# Nanobody mutations against a CopY/TcrY repressor

The nanobody covers a helix face and the neighboring strands and loop of its target, a CopY/TcrY family copper transport repressor from Eubacteriales. This surface combines hydrophobic and charged side chains with exposed backbone.

Target sequence: MKQKIRLTKSEQEIMDVLWKQGEALTSSEIIEFSTNRSWSNTSIHLLLKSLLDKSVIEVDGFKRTTKNYARTFKPSISQYDYFFQENFRGIPLEKRMKFIEAVIQDTSLEELDAIEKIILELQ

Starting nanobody: QLQLVESGGGLVQAGGSLRLSCTASGSAEFMGWFRQGPGKEREFVAYIRVSLGSTYYADSVKGRFTISRDNAKNTLYLQMNSLKSEDTAVYYCAAIRSFYVPEVDVWGKGTRVTVSS

A model of the two together, with the target as the first chain:
Amino acid sequence: MKQKIRLTKSEQEIMDVLWKQGEALTSSEIIEFSTNRSWSNTSIHLLLKSLLDKSVIEVDGFKRTTKNYARTFKPSISQYDYFFQENFRGIPLEKRMKFIEAVIQDTSLEELDAIEKIILELQ
Amino acid sequence: QLQLVESGGGLVQAGGSLRLSCTASGSAEFMGWFRQGPGKEREFVAYIRVSLGSTYYADSVKGRFTISRDNAKNTLYLQMNSLKSEDTAVYYCAAIRSFYVPEVDVWGKGTRVTVSS
Repeated sequence: MKQKIRLTKSEQEIMDVLWKQGEALTSSEIIEFSTNRSWSNTSIHLLLKSLLDKSVIEVDGFKRTTKNYARTFKPSISQYDYFFQENFRGIPLEKRMKFIEAVIQDTSLEELDAIEKIILELQ
Repeated sequence: QLQLVESGGGLVQAGGSLRLSCTASGSAEFMGWFRQGPGKEREFVAYIRVSLGSTYYADSVKGRFTISRDNAKNTLYLQMNSLKSEDTAVYYCAAIRSFYVPEVDVWGKGTRVTVSS
């Protein structure tokens, strides 16, 4: 429903890790998999809270640690839906149609057949 | 100091229902239920983010169990329907008091649920 979701640079970096891994991660795992990150380890829970508040991640479950159980997090919005929001939602119809036309012109016959199937399913 | 007290466990026939309660002595950011069956490790069942009411369920209980909270009574509930023998376990109320704590930091003593066939 709603809303243009705005992510900061650090939030985007965390989302990129979550989208890449394809499985739910603890905060420690997010830190481990965040190579060349712009945020410090001490910010992880503040960033995760912000992402939860924005409804772009959710707690998926819990993973056993040495002595306890830690929350795991997964995306609640796909990487593709986010890309669409950032680049195409709210632009004039005329501009979206020009972009769609350009994509179609660069599309193979096999891809066009797949696009047709997607369109038929949306109807 | 946050304390969690469970109640509502008991013996129930397969296919039956049971409602667990957990009364909290203070506030927490997340509250939930775990369970430990005979010979098994403790496993996640359901949680709620107290401030927003968002809920999540383990796949094994999805559609059969419902977590809810009464804010006025500071009480967490787990409605368990269509119970199976696999649901036999000690059920623990759990809380995470703050976003900055990654793990469960408060546990209840547990309440036993036995599902007989």

All structures and outcomes here are computed predictions, with no measurements to verify them. Each round mutates the parent sequence, meaning the best nanobody so far. Numbering is sequential along each chain and follows no antibody scheme.

## Round 1: F99W/V101S/P102S

Binder F99 rests on target K49 and L52, P102 touches target H45, and both join V101 in hydrogen bonding to target R71. Does this variant lose affinity?

Result: Yes, predicted affinity is lost. W99 shifts from target L52 toward H45 and L46, where binder Y100 loses its packing. S102 trades target H45 for a hydrogen bond to S27, which apparently does not compensate.

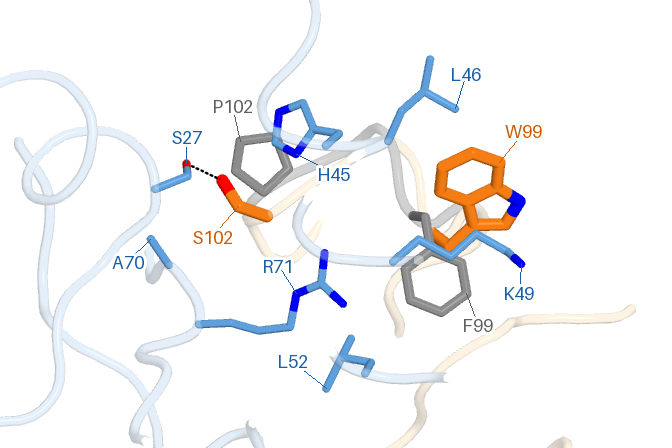
F99W/P102S near target S27, H45 and L46, with old side chains gray, new ones orange and target residues blue. The close-ups each come from a single predicted structure, whose polar contacts are dashed; the discussion ignores those that don't recur across predictions.

## Round 2: R49S/Y100S

Binder R49 forms a salt bridge with target D53 but lies near the positive K49. Binder Y100 covers target H45 and L46. Keep or toss?

Result: Either. Predicted binding is about the same, and the parent stays. Both serines make little contact, so relief of charge repulsion may offset the lost interactions.

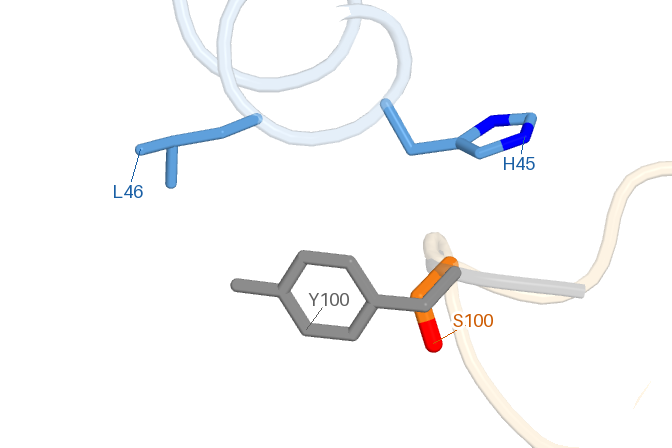
Y100S beside target H45 and L46.

## Round 3: P102Y/E103N

Binder P102 touches target H45 and pairs with R71's backbone. Binder E103 hydrogen bonds to target T65 and lies along N68 to A70. Is this variant worse at binding than the parent?

Result: Yes, it is predicted to be worse. The complex cannot be placed reliably, so contacts offer no explanation.

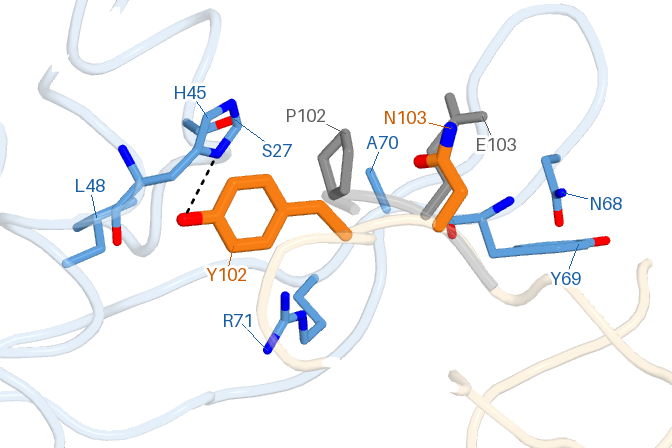
P102Y/E103N near target H45, N68 and R71.

## Round 4: R49Y/F99W

Binder R49 pairs with target D53, while F99 leans on target K49 and L52. How do these mutations change binding?

Result: They leave predicted binding about as is, and the parent stays. Y49 hydrogen bonds to target D53 and touches L52, while W99 exchanges target L52 for H45. These trades may balance.

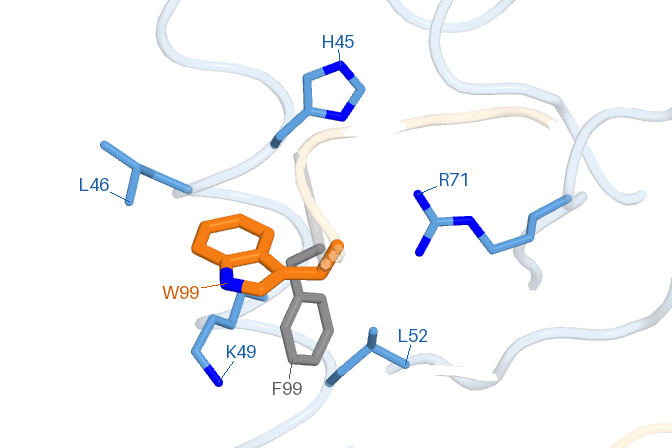
F99W near target H45, K49 and L52.

## Round 5: Y47E/R49W/P102I

Binder Y47 hydrogen bonds to target V59's backbone, R49 pairs with target D53, and P102 meets target H45 and R71. Does the variant lose or gain affinity?

Result: It loses predicted affinity. Its placement is too uncertain to reveal why.

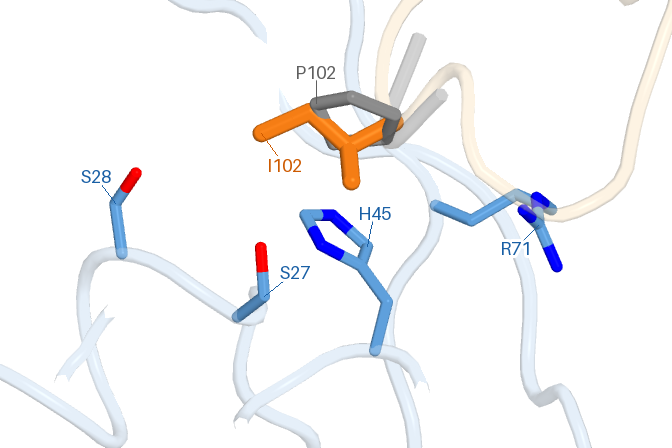
P102I near target S27, H45 and R71.

## Round 6: L52R/Y100S

Binder L52 only grazes target D53, and Y100 lies against target H45 and L46. Does this variant lose affinity?

Result: No, it gains predicted affinity and becomes the parent sequence. R52 forms a salt bridge with target D53, while S100 merely brushes target H45. The charge pair plausibly outweighs the lost packing, though neither mutation is tested alone.

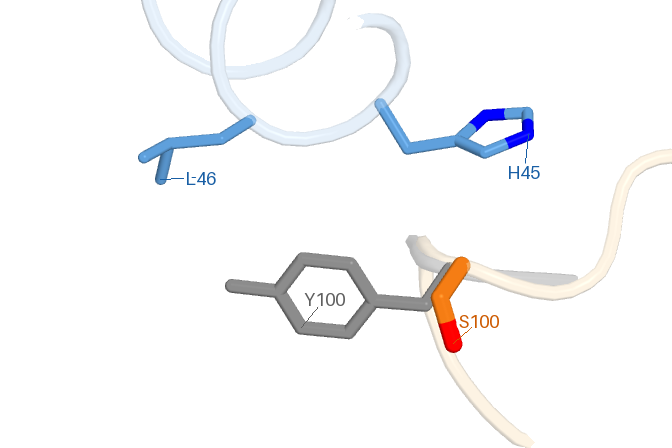
Y100S next to target H45 and L46.

## Round 7: R52L/P102S

Binder R52 pairs with target D53, and P102 contacts target H45 and R71. Keep or toss?

Result: Toss; modelled binding worsens. Leucine cannot form the salt bridge, and S102 keeps its backbone bond but leaves target H45. Either loss could matter.

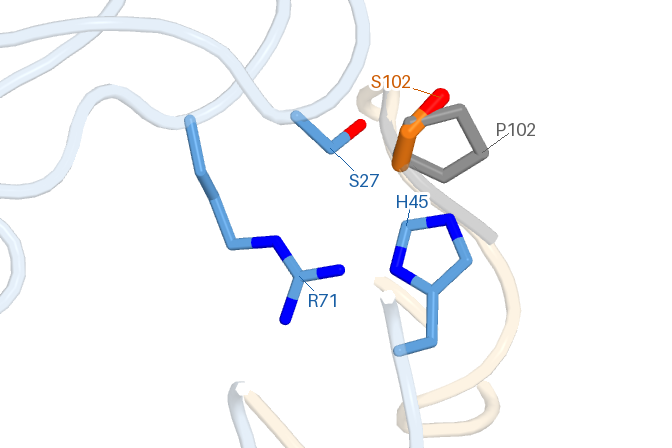
P102S near target S27, H45 and R71.

## Round 8: Y47F/F99W

Binder Y47 now touches target V59 and F62, while F99 nestles among target H45, L48, K49 and L52. Is this variant worse than the parent?

Result: No, it is predicted to bind better, and both mutations carry forward. F47 retains target F62, and W99's backbone hydrogen bonds to target H45. That bond, or removing a hydroxyl from a hydrophobic patch, may help.

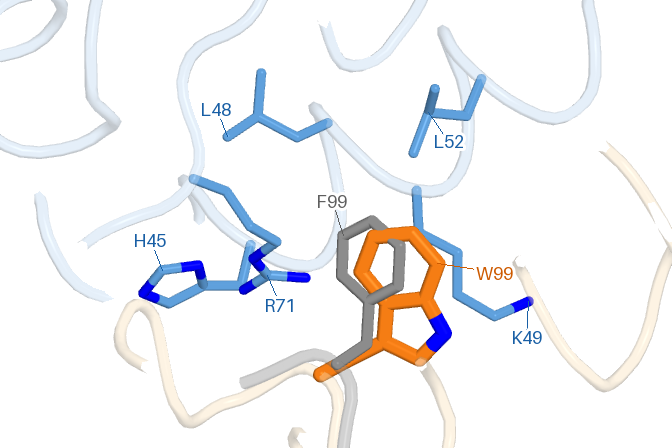
F99W among target H45, L48, K49 and L52.

## Round 9: R49Y/P102A

Binder R49 still sits by target D53 and K49, and P102 by target H45 and R71. What happens to binding?

Result: Computed binding hardly changes, so the parent stays. A102 leaves target H45 and binder R52 loses its salt bridge. New packing may compensate: binder Y49 and F30 reach target L52, and W99 adds target H45 and L48.

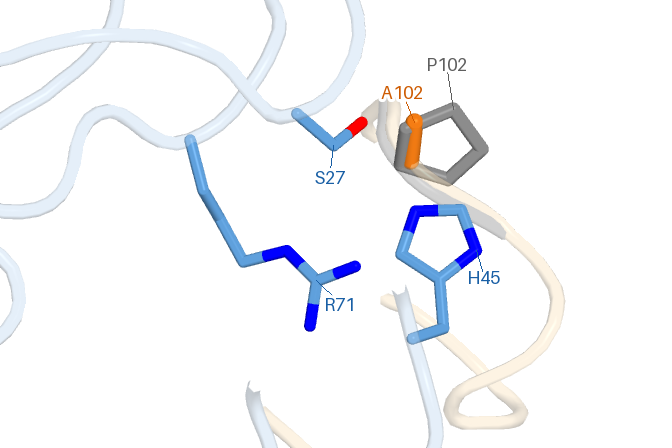
P102A near target S27, H45 and R71.

## Round 10: R49Y/S100F/V104I

Binder R49 neighbors target D53 and K49, and S100 skims target H45. Binder V104 touches target F62 and bonds through its backbone to N68 and Y69. Is affinity lost or gained?

Result: Predicted affinity is gained, making this the parent sequence. Y49 meets target L52, F100 covers target H45 and L46, and I104 keeps valine's contacts. Added hydrophobic packing and reduced repulsion are likely contributors, but their shares are unknown.

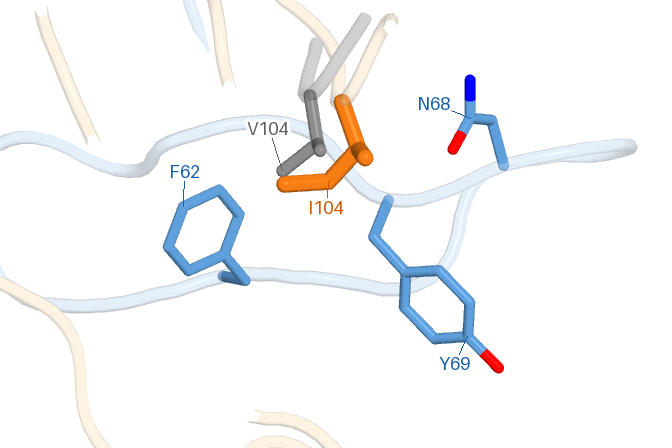
V104I beside target F62, N68 and Y69.

## Round 11: W99F/P102G

Binder W99 now hydrogen bonds to target H45's backbone and fits among H45, L48, K49, L52 and F73. Binder P102 also touches target H45. Does this variant lose affinity?

Result: Yes, modelled affinity is lost. F99 lacks the ring NH for that bond and misses target F73, while G102 leaves target H45. Glycine may also loosen the loop.

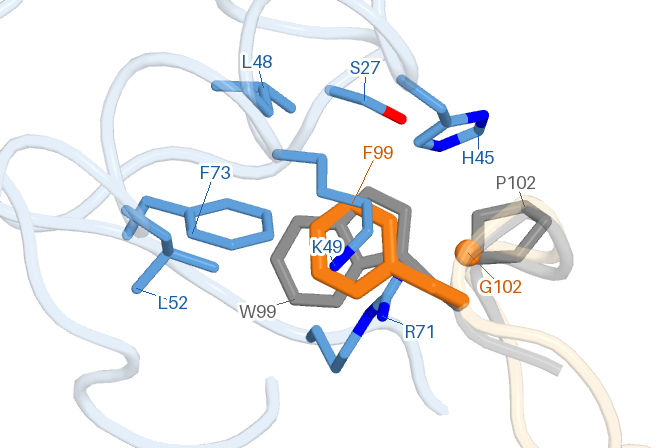
W99F/P102G near target H45, R71 and F73.

## Round 12: F47V/Y56F

Binder F47 spans target V59, G61 and F62, and Y56 touches target V59. Keep or toss?

Result: Either. Expected binding is essentially unaffected, and the parent stays. V47 reaches only target F62, but F56 spreads over target V59, D60 and G61, perhaps making up the difference.

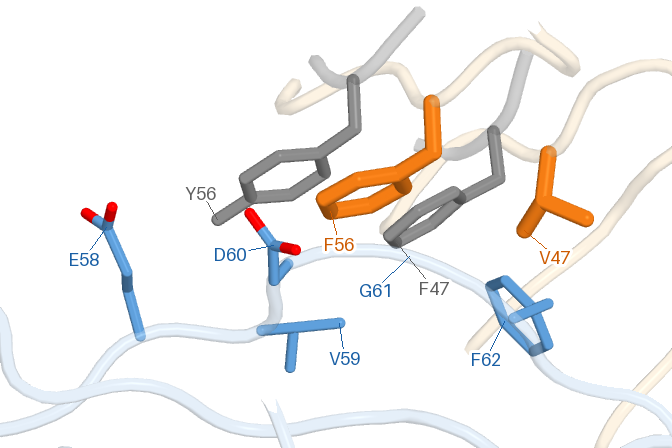
F47V/Y56F along target E58 to F62.

## Round 13: F100S/P102G/I104V

Binder F100 covers target H45 and L46, P102 meets target H45 and R71, and I104 contacts target F62, N68 and Y69. Is this variant worse than the parent?

Result: Yes, predicted binding is worse. V104 keeps the same partners, but S100 and G102 give up their helix packing, and binder W99 loses its hydrogen bonds. A looser hold on the helix is the likely cause.

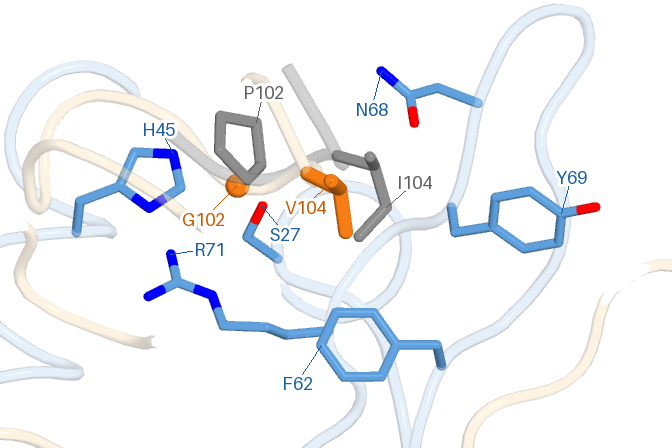
P102G/I104V near target H45, F62 and Y69.

## Round 14: F30Y/F47Y/F100Y

Binder F30 touches target V59 and R71, F47 spans target V59, G61 and F62, and F100 covers target H45 and L46. How do the added hydroxyls change binding?

Result: They erode predicted binding severely. Y30 gains a hydrogen bond to target R71, but Y47 loses target G61, Y100 nearly leaves the helix, and binder I96 parts from target F62. Together, the hydroxyls may disrupt a close hydrophobic fit.

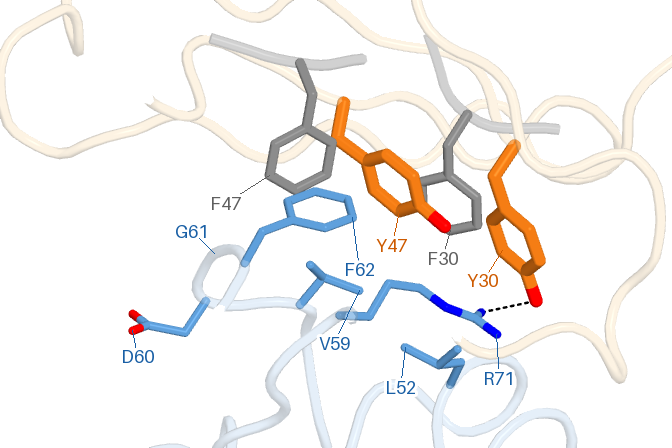
F30Y/F47Y near target V59, F62 and R71.

## Round 15: W99F/P102S

Binder W99 bonds to target H45's backbone and reaches F73, while binder P102 rests on target H45. Does the variant lose or gain affinity?

Result: It loses computed affinity. Neither replacement rests on target H45, F99 misses target F73, and binder R52 loses its salt bridge. Poorer contact with the helix again seems responsible.

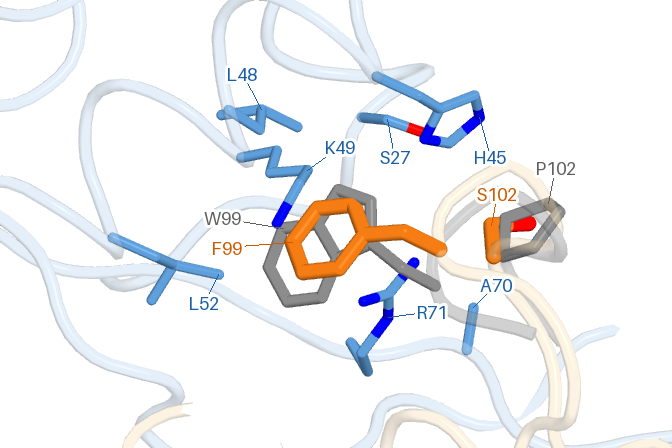
W99F/P102S near target H45, L48 and R71.

## Round 16: W99Q/V101E

Binder W99 lies against the target helix and F73, and binder V101's backbone bonds to target R71. Does this variant lose affinity?

Result: Yes, predicted affinity falls sharply. Q99 retains only target K49, and E101 keeps the backbone bond without gaining a salt bridge. Lost aromatic packing and an unpaired charge could both contribute.

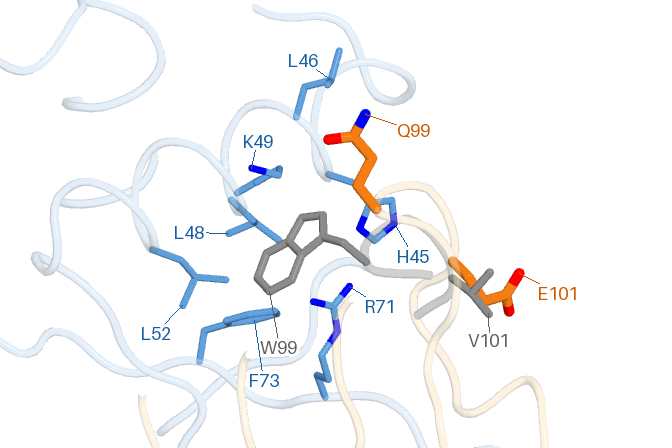
W99Q/V101E near target K49, R71 and F73.

## Round 17: F47W/R52Y/W99M

Binder F47 covers target V59, G61 and F62, R52 pairs with target D53, and W99 contacts the target helix and F73. Keep or toss?

Result: Toss; modelled binding is far worse. W47 keeps only target F62, Y52 swaps the salt bridge for a hydrogen bond, and M99 loses target H45, L52 and F73. These losses probably add up.

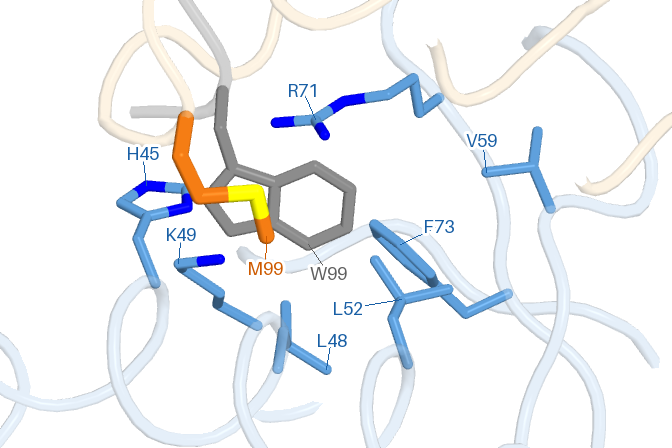
W99M among target H45, L48, K49 and F73.

## What this target wants from a binder

The best design is the parent sequence from round 10. It carries Y47F/R49Y/L52R/F99W/Y100F/V104I and is predicted to bind far better than the start, with moderate confidence in its interface.

Final nanobody: QLQLVESGGGLVQAGGSLRLSCTASGSAEFMGWFRQGPGKEREFVAFIYVSRGSTYYADSVKGRFTISRDNAKNTLYLQMNSLKSEDTAVYYCAAIRSWFVPEIDVWGKGTRVTVSS

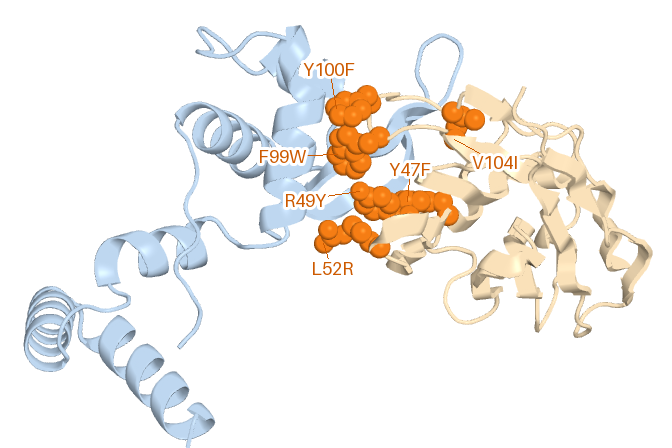
The final complex, with the target pale blue, the binder pale orange and side chains that differ from the start as orange spheres.

Because mutations are always tested in groups, preferences at single positions are inferences.

On the helix, the predictions favor aromatic packing: binder W99 reaching from target H45 to F73, F100 over target H45 and L46, and Y49 against target L52. They also favor a positive side chain at binder position 52, facing target D53, and proline at 102. Every variant replacing that proline fares worse except R49Y/P102A.

On the strands, they favor hydrophobic cover of target V59, F62 and Y69, supplied by binder F30, F34, F44, F47, Y56, I96, I104 and W107. Valine is tolerated at binder position 47 alongside F56. The backbone of binder residues 99, 101, 102 and 104 bonds to target R71, Y69 and N68, while binder E41 pairs with target R64 and E103 bonds to target T65.

The predictions argue against combinations that shrink binder W99, remove the charge of R52, or add hydroxyls at 30, 47 and 100 together. In these models, a new hydrogen bond often fails to make up for lost packing.